Engineer: The target is the molybdopterin synthase sulfur carrier subunit from Verrucomicrobiota: MKVRVELYSRLKEIVDASLLELSLPENATVKDLFEQLKARYPQMRDFEKSVLFGIGVEFVDRNHVLNDGDVVAIMPPVQGG

The starting antibody Fv, numbered sequentially along each chain, is: VH: EVQLQQSGAELVRPGASVKLSCKASGYTLTGAYIHWVKQTPVHGLEWIGAINTRFLKPVYNQKFKGKATLTADISSTTAYMELRSLTSEDSAVYFCISWDWIYGLIYWGQGTTLTVSS VL: DIVMTQSPSSLAVSAGEKVTLSCKSSQSLQVSDVDLFALAWYQQKPGLSPTLLIYWASNRESGVPDRFTGSGSGTDFTLTITSVQAEDLAVYYCKQNLKYFTFGGGTKLEIK

This is the structural model for those sequences.
């Protein structure tokens, strides 16, 4: 299946892009998506415990099962202003 | 410095439709969500829905599905909301808002007052 | 649906006083397993659009005075204003964005 990833803030700099398309196995989860990103972009490991995921206008956890054509927003931890 | 300029006040009759606009300046609409919120004295602030301006895919509050239709024109940097089958309960101030996953609903337009009256 | 309940509905205080506004959600607003809560506070001055004060329960937006403090966790959240100024006359709304968006009913703050 194919999904799109929207990258925010410092994650855009790691990837040098704001949008990626990934191929994942059927029934892959958000966790599986992030593992593929970490394998391709090792600097993503710096955000391992703190990165947040969104689909549509909702936050989702790592166990969320992805569907073909999903757009997954990935954002770094919130920093105080 | 995002600014959202909304269309002017509307006075319309029941049963009609209206199309409200929200023009952005200070950024390209690509890759952003534009949200719409209704404000009335009785119900306060109610979220209507949002549109992803990259994929032009709307998401609706179920309460407003069938009432509101969200679209966008990237070339003119303008988002639109059409309200159909108007009744007096649709009289409200309507806001468009830019969305950020980190900051939430951050930049609000000035609001459009809609009055539905016989 | 996540219900947001604010209290009090209104209050009037003298300038310089401390005020505490309450916002309670019908469900925890915790995002994932981390200590982050999808709760924001907005200020709406008379005749104007709402403006963001606090995001993620406790982070002040740029330009927001230090007298505004957001706190809380789980289902119970507080906006504190430690020395109310005349320009703080507004309605204050909380909003959750864990699942879609729900606003509280607002708290009207008046200055005596």
């Amino acid at each position: 299946m194919k999904v799109r990833v929207e990258l925010y803030s410092r994650l855009k700099e790691i990837v040098d892009a704001s949008l990626l398309e990934l191929s994942l196995p059927e029934n892959a989860t958000v966790k599986d998506l992030f593992e593929q990103l970490k394998a391709r972009y090792p600097q993503m490991r710096d955000f391992e415990k703190s990165v947040l995921f969104g689909i549509g206008v909702e936050f989702v956890d790592r166990n969320h099962v992805l569907n073909d054509g999903d757009v997954v927003a990935i954002m770094p931890p919130v920093q105080g202003g | 410095e995002v600014q959202l300029q909304q269309s002017g006040a509307e006075l319309v009759r029941p049963g009609a439709s209206v199309k409200l606009s929200c023009k952005a300046s200070g950024y390209t609409l690509t890759g952003a969500y534009i949200h719409w919120v209704k404000q009335t004295p009785v119900h306060g602030l109610e979220w209507i829905g949002a549109i992803n301006t990259r994929f032009l895919k709307p998401v609706y509050n179920q309460k407003f599905k069938g009432k509101a239709t969200l679209t966008a024109d990237i070339s003119s940097t303008t988002a639109y909301m059409e309200l159909r089958s108007l009744t007096s309960e649709d009289s409200a101030v309507y806001f468009c808002i830019s969305w950020d996953w980190i900051y939430g609903l951050i930049y609000w337009g000035q609001g459009t007052t809609l009055t539905v009256s016989s | 649906d996540i219900v947001m309940t604010q209290s009090p509905s209104s209050l009037a205080v003298s300038a310089g006083e401390k005020v505490t506004l309450s916002c309670k959600s019908s469900q925890s607003l915790q995002v994932s397993d981390v200590d982050l809560f999808a709760l924001a506070w907005y200020q709406q001055k008379p005749g104007l659009s709402p403006t963001l004060l606090i995001y993620w329960a406790s982070n002040r937006e740029s330009g927001v005075p230090d007298r505004f403090t957001g706190s809380g966790s789980g289902t119970d959240f507080t906006l504190t204003i430690t020395s109310v100024q005349a320009e703080d006359l507004a309605v204050y709304y909380c909003k959750q964005n864990l699942k879609y968006f729900t606003f509280g009913g607002g708290t009207k703050l008046e200055i005596k």

Analyst: Every structure and binding effect here is computed, not observed.

Engineer: The first step is F to L at light position 101, where the phenylalanine rests against target V57. How does predicted affinity change?

Analyst: It rises, and this becomes the baseline. Leucine still meets V57, so a smaller aliphatic side chain may fit that valine better.

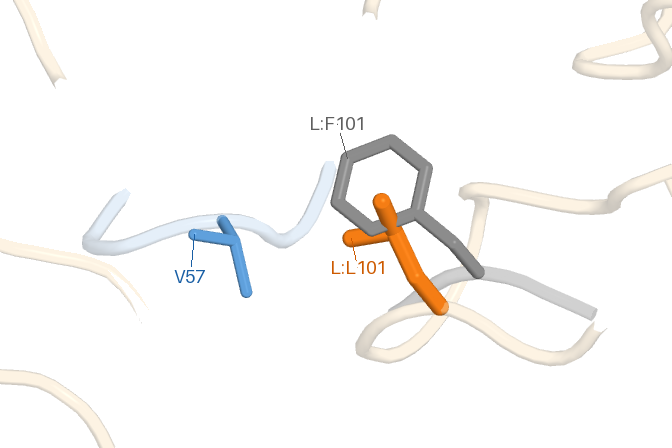
Light F to L at position 101 beside target V57, with the old side chain gray, the new one orange and target residues blue. Here and below, any dashes link polar atoms that lie close in one sampled model; the description keeps to bonds found in a majority of the models.

Engineer: Is W to L at both heavy position 101 and light position 56 likely to hurt? Heavy W101 covers target Y8, G54, G56 through F59, A73 and M75; light W56 touches target L52, F59 and V78.

Analyst: Yes, predicted binding weakens. Heavy L101 reaches only F59 and M75, light L56 loses steady contact, and the backbone hydrogen bond between light L98 and target F59 disappears. The leucines probably cover too little surface.

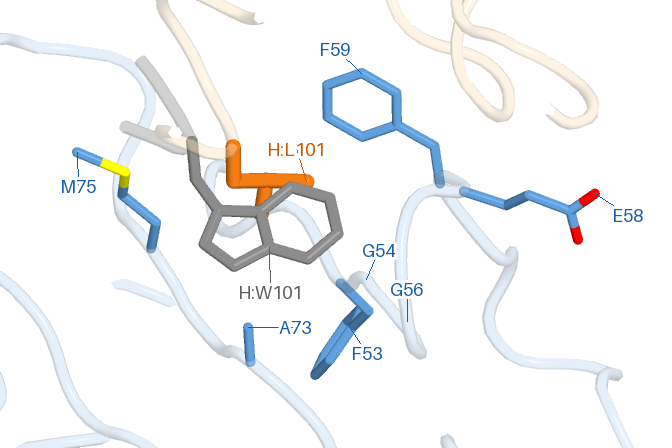
Heavy W to L at position 101, with target G54, F59, A73 and M75.

Engineer: Would you keep G to F at heavy position 31 with R to D at heavy position 54? The glycine grazes target E6 and Y8; the arginine touches target L19.

Analyst: Predicted binding barely shifts, so the baseline stays. Heavy F31 finds no steady partner and D54 sits near the like-charged E6, perhaps offset by a new hydrogen bond from heavy Y33 to E6.

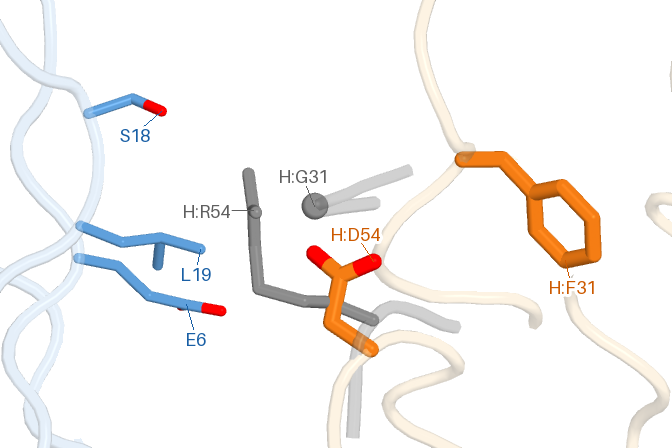
Heavy R to D at position 54 and G to F at position 31, with target E6, S18 and L19.

Engineer: Describe the effect of W to R at heavy position 101, on that broad patch, with Y to F at light position 100, against target V57 and E58.

Analyst: Predicted affinity falls. Arginine retains target Y8, A73 and M75 and hydrogen-bonds to the G56 backbone, but loses F59 among others. Light F100 retains only E58. Lost packing may outweigh the new bond.

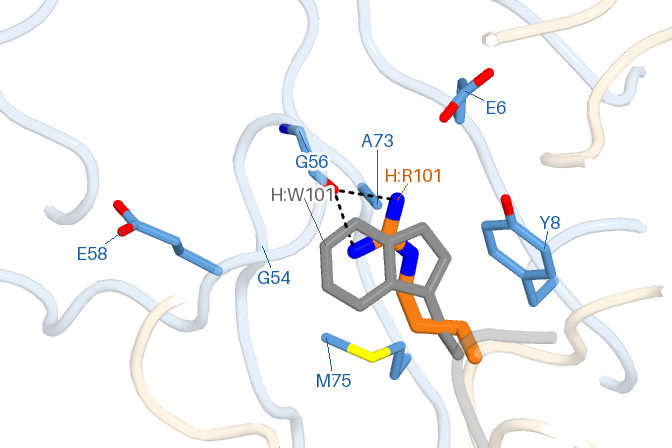
Heavy W to R at position 101, with target Y8, G56, A73 and M75.

Engineer: Do V to W at light position 31 and N to D at light position 97 hurt? The valine touches target F59; the asparagine brushes target V57 and F59.

Analyst: Yes, the predicted loss is large. Tryptophan adds target L52 and V60 and aspartate only skims F59, but light L98 loses its backbone bond to F59. Added bulk may pry those backbones apart, though the new charge could also contribute.

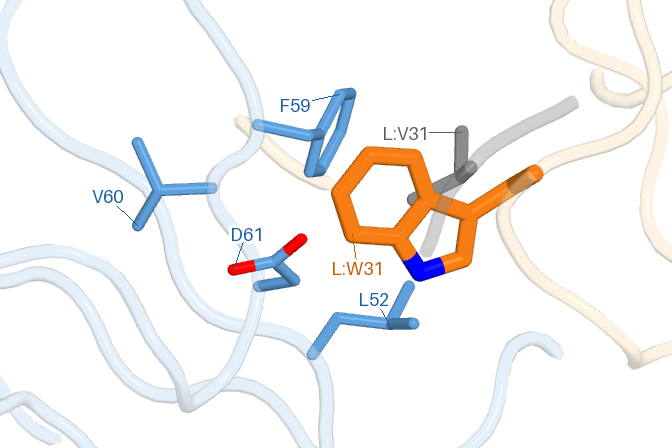
Light V to W at position 31, with target L52, F59 and V60.

Engineer: Keep or drop I to W at heavy position 102 with V to S at light position 34? The isoleucine touches target V78; the valine grazes target K49 and L52.

Analyst: Keep both as the new baseline; predicted binding improves. Heavy W102 spans target P77 and V78, light S34 has no steady contact, and light Y100 gains a hydrogen bond to target E58. Wider coverage of the proline-rich loop plausibly helps, but neither substitution is tested alone.

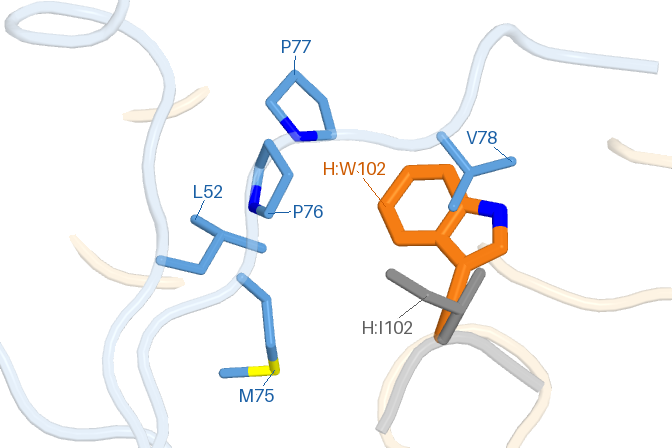
Heavy I to W at position 102, with target P76, P77 and V78.

Engineer: What follows from W to M at heavy position 101, on its broad patch, with K to Y at light position 99, which barely reaches target E58?

Analyst: Predicted affinity falls sharply. Methionine loses target Y8, G56 and V57, and light Y99 holds nothing steadily. The binder shifts, taking heavy Y33 and W47 off V57, which suggests the tryptophan helps set its position.

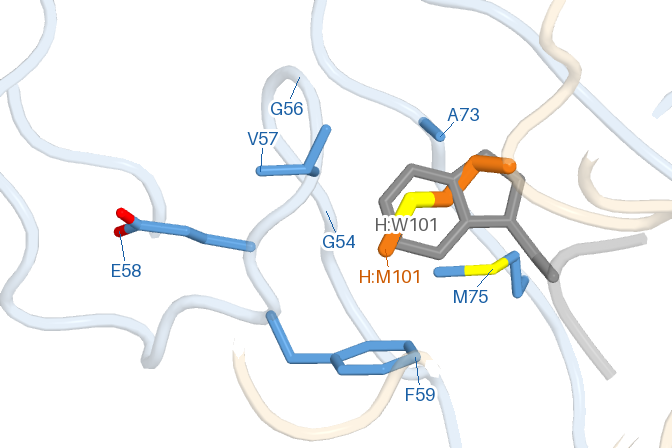
Heavy W to M at position 101, with target G54, F59, A73 and M75.

Engineer: Does F to Y at heavy position 55 hurt? That ring lies on target R4, L19 and V71.

Analyst: No, the predicted interaction stays about the same, as does the baseline. Tyrosine retains R4 and V71 while heavy R54 picks up L19. The hydroxyl apparently adds little.

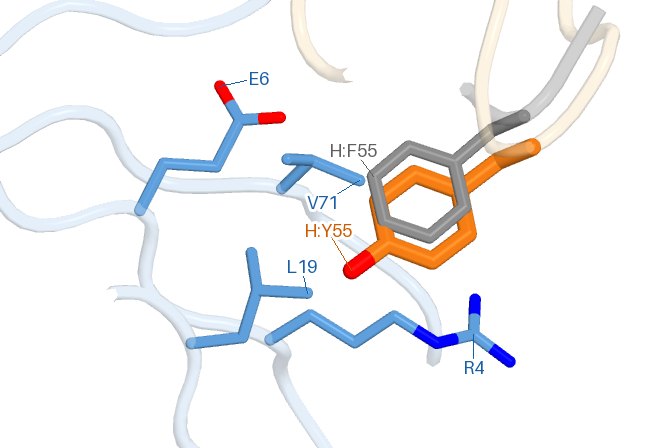
Heavy F to Y at position 55, with target R4, L19 and V71.

Engineer: Would you keep that substitution paired with Y to P at light position 100? Light Y100 touches target V57 and E58 and hydrogen-bonds to the latter.

Analyst: Predicted binding hardly moves, so neither carries forward. Heavy Y55 behaves as before, and proline touches only E58, without the hydrogen bond. That bond seems dispensable.

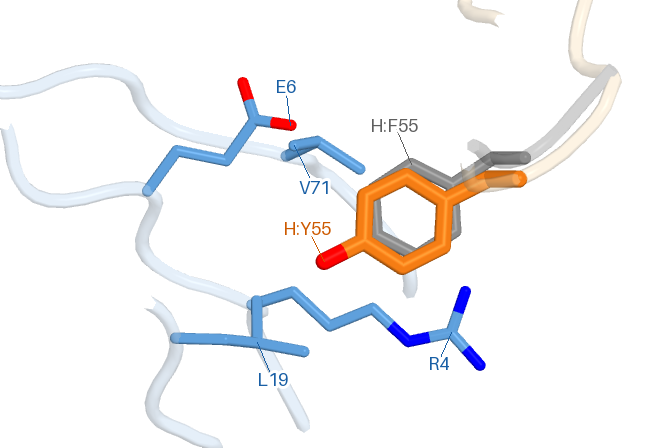
Heavy F to Y at position 55, with target R4, E6 and V71.

Engineer: Describe the effect of D to T at heavy position 100, which has no steady target contact, with Y to R at light position 100, again beside target V57 and E58.

Analyst: Predicted affinity rises, and both join the baseline. Threonine makes no steady contact, and arginine lies against E58 without a salt bridge. However, heavy W99 gains target V57, W101 hydrogen-bonds to target Y8, and W102 packs against Y8. The heavy loop may settle better, though the credit can't be divided.

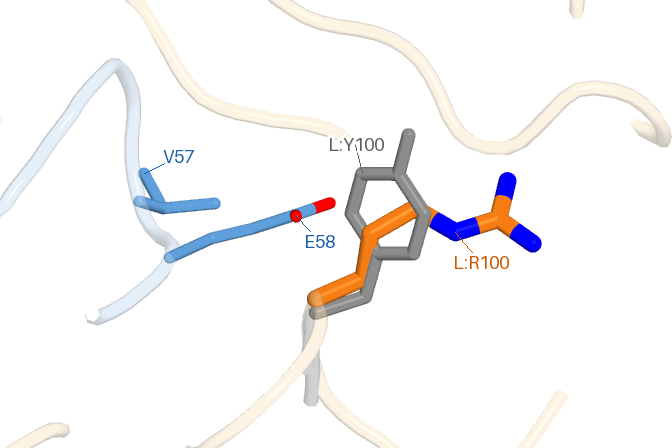
Light Y to R at position 100, with target V57 and E58.

Engineer: Are V to R at light position 31 and L to I at light position 98 harmful? Both meet target F59, the leucine through its backbone bond.

Analyst: Yes, predicted binding drops steeply. Arginine adds target L52, but isoleucine loses the F59 bond, and light S32 releases target V60 and D61. Again a larger residue at light 31 accompanies loss of that bond, although isoleucine's branching near the backbone could also disturb it.

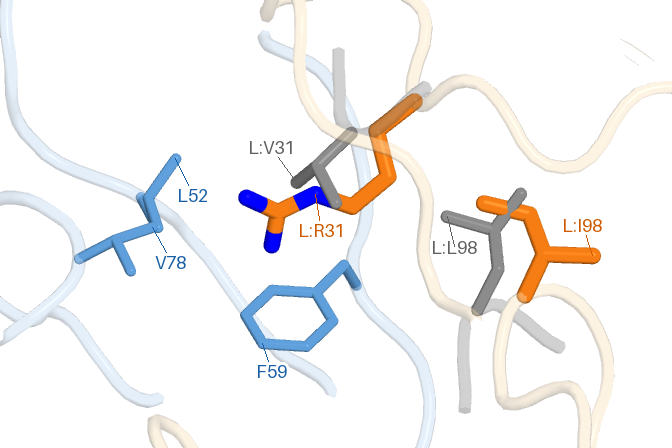
Light V to R at position 31 and L to I at position 98, with target L52, F59 and V78.

Engineer: Keep or drop F to L at heavy position 55 with E to Y at light position 61? The phenylalanine now touches target R4, E6, L19 and V71; the glutamate has no steady partner.

Analyst: Predicted binding is about level, so the baseline stands. Leucine retains only V71, and light Y61 stays out of contact. The ring's other contacts seem to matter little.

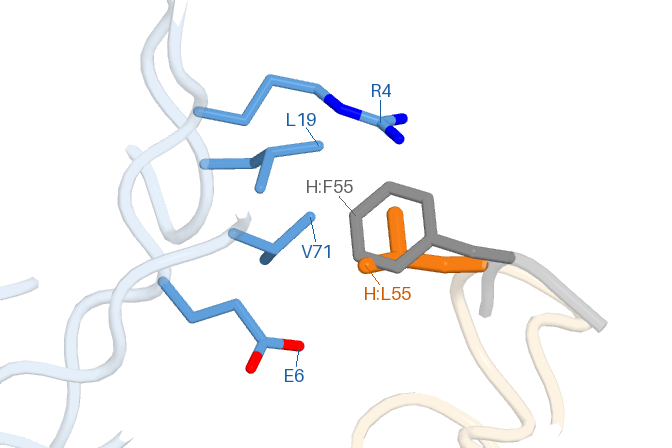
Heavy F to L at position 55, with target R4, E6, L19 and V71.

Engineer: What about the same heavy substitution with N to G at light position 97, which brushes target V57 and F59?

Analyst: Predicted affinity holds steady, leaving the baseline unchanged. Heavy L55 again touches only target V71, and glycine skims the same pair. The asparagine side chain looks unnecessary.

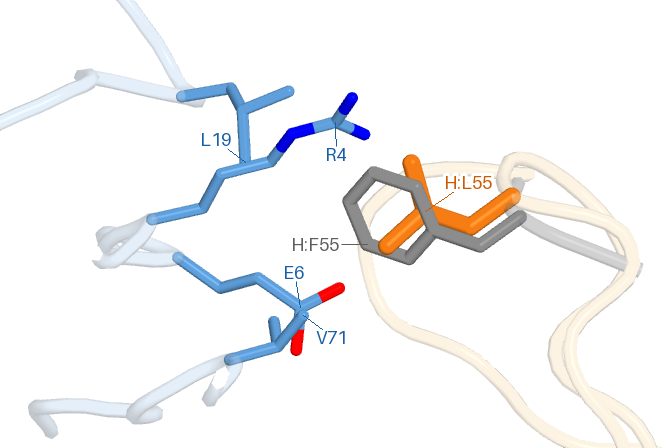
Heavy F to L at position 55, with target L19 and V71.

Engineer: Do W to Y at heavy position 101 and W to D at heavy position 102 hurt? W101 covers its patch and bonds to target Y8. W102 now touches target Y8, M75, V78 and Q79 and bonds to the P76 backbone.

Analyst: Yes, predicted binding weakens. Tyrosine bonds to the target G56 backbone but loses V57, E58 and the Y8 bond. Aspartate retains Y8 and bonds to target S9 but abandons the proline-rich loop. These polar gains probably can't replace the large rings' coverage.

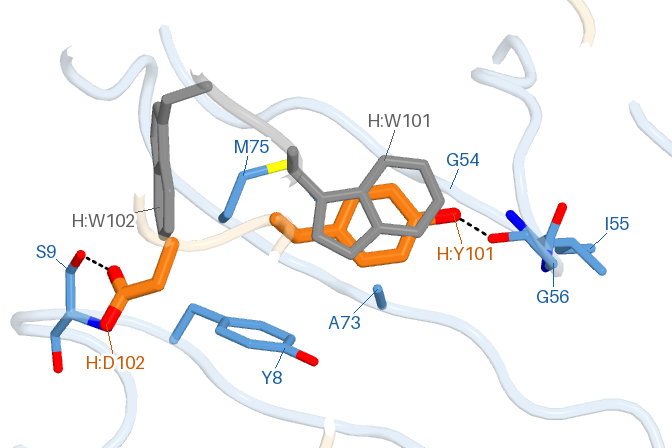
Heavy W to Y at position 101 and W to D at position 102, with target Y8, S9, G56 and M75.

Engineer: Would you keep I to M at heavy position 34 with P to T at heavy position 58? Neither steadily touches the target.

Analyst: Predicted binding is much the same, so the baseline remains. Both replacements also stay clear of the target, which may explain it.

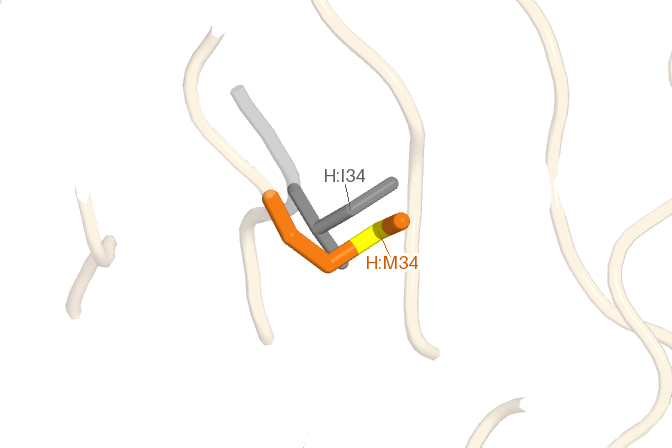
Heavy I to M at position 34, with no target residue close enough to draw.

Engineer: Describe the effect of Y to K at heavy position 33, against target V57, with R to E at light position 100, against target E58.

Analyst: Predicted affinity holds steady, and neither is adopted. Lysine hydrogen-bonds to the target G56 backbone. Glutamate bonds to E58 through its own backbone, despite their like charges. New bonds may offset the repulsion and lost packing.

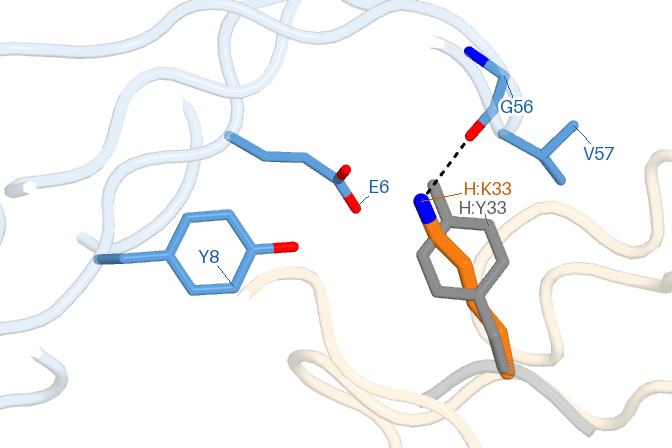
Heavy Y to K at position 33, with target G56 and V57.

Engineer: Do N to R at heavy position 52 and L to Y at light position 101 hurt? The asparagine grazes target E6; the leucine rests on target V57.

Analyst: Yes, predicted binding declines, although arginine forms a salt bridge with E6 and tyrosine bonds to the V57 backbone. Tyrosine gives up leucine's packing, consistent with a ring fitting less well there, but the arginine may share responsibility.

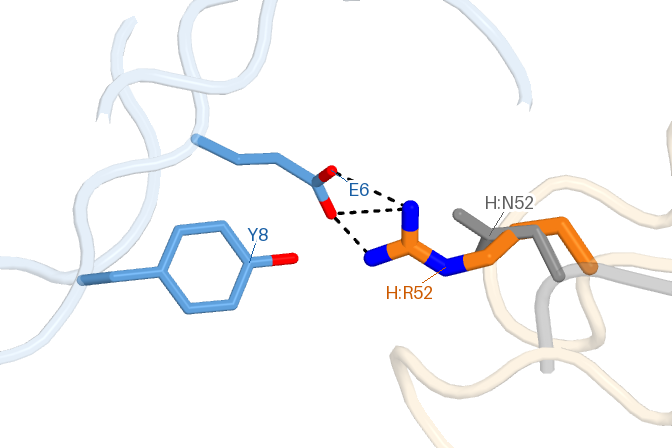
Heavy N to R at position 52, with target E6 and Y8.

Engineer: Which design comes out best?

Analyst: The one carrying heavy T100 and W102 with light S34, R100 and L101. Its modelled interface is confident, and it is predicted to bind far better than the start: VH: EVQLQQSGAELVRPGASVKLSCKASGYTLTGAYIHWVKQTPVHGLEWIGAINTRFLKPVYNQKFKGKATLTADISSTTAYMELRSLTSEDSAVYFCISWTWWYGLIYWGQGTTLTVSS VL: DIVMTQSPSSLAVSAGEKVTLSCKSSQSLQVSDSDLFALAWYQQKPGLSPTLLIYWASNRESGVPDRFTGSGSGTDFTLTITSVQAEDLAVYYCKQNLKRLTFGGGTKLEIK

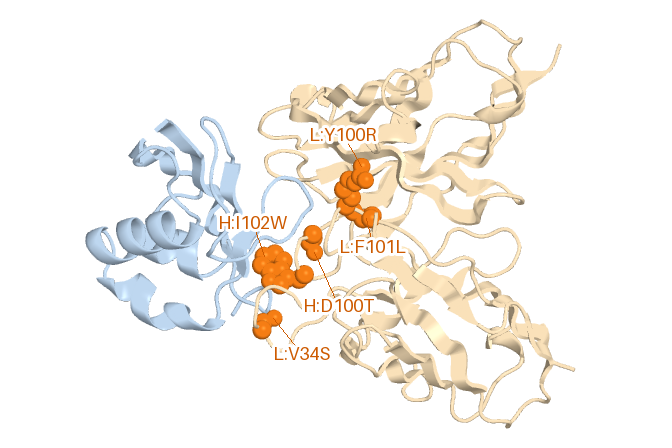
The final complex, with the target pale blue, the binder pale orange and side chains that differ from the start as orange spheres.

Engineer: What does this target want from a binder?

Analyst: The predictions favor broad, mostly nonpolar coverage. That means tryptophan at heavy 101, across target Y8, F59 and M75, and another at heavy 102, along the loop around target V78. Every replacement of heavy W101 fares worse, though each comes with a second substitution. Target V57 is best met by leucine at light 101, alongside heavy Y33, H35, W47 and W99. At target F59, the models favor a small valine at light 31 and an intact backbone bond from light L98.

Heavy 55 and light 100 appear tolerant of varied side chains. The predictions argue against shrinking the key tryptophans, crowding light 31, or trading good packing for an extra hydrogen bond or salt bridge.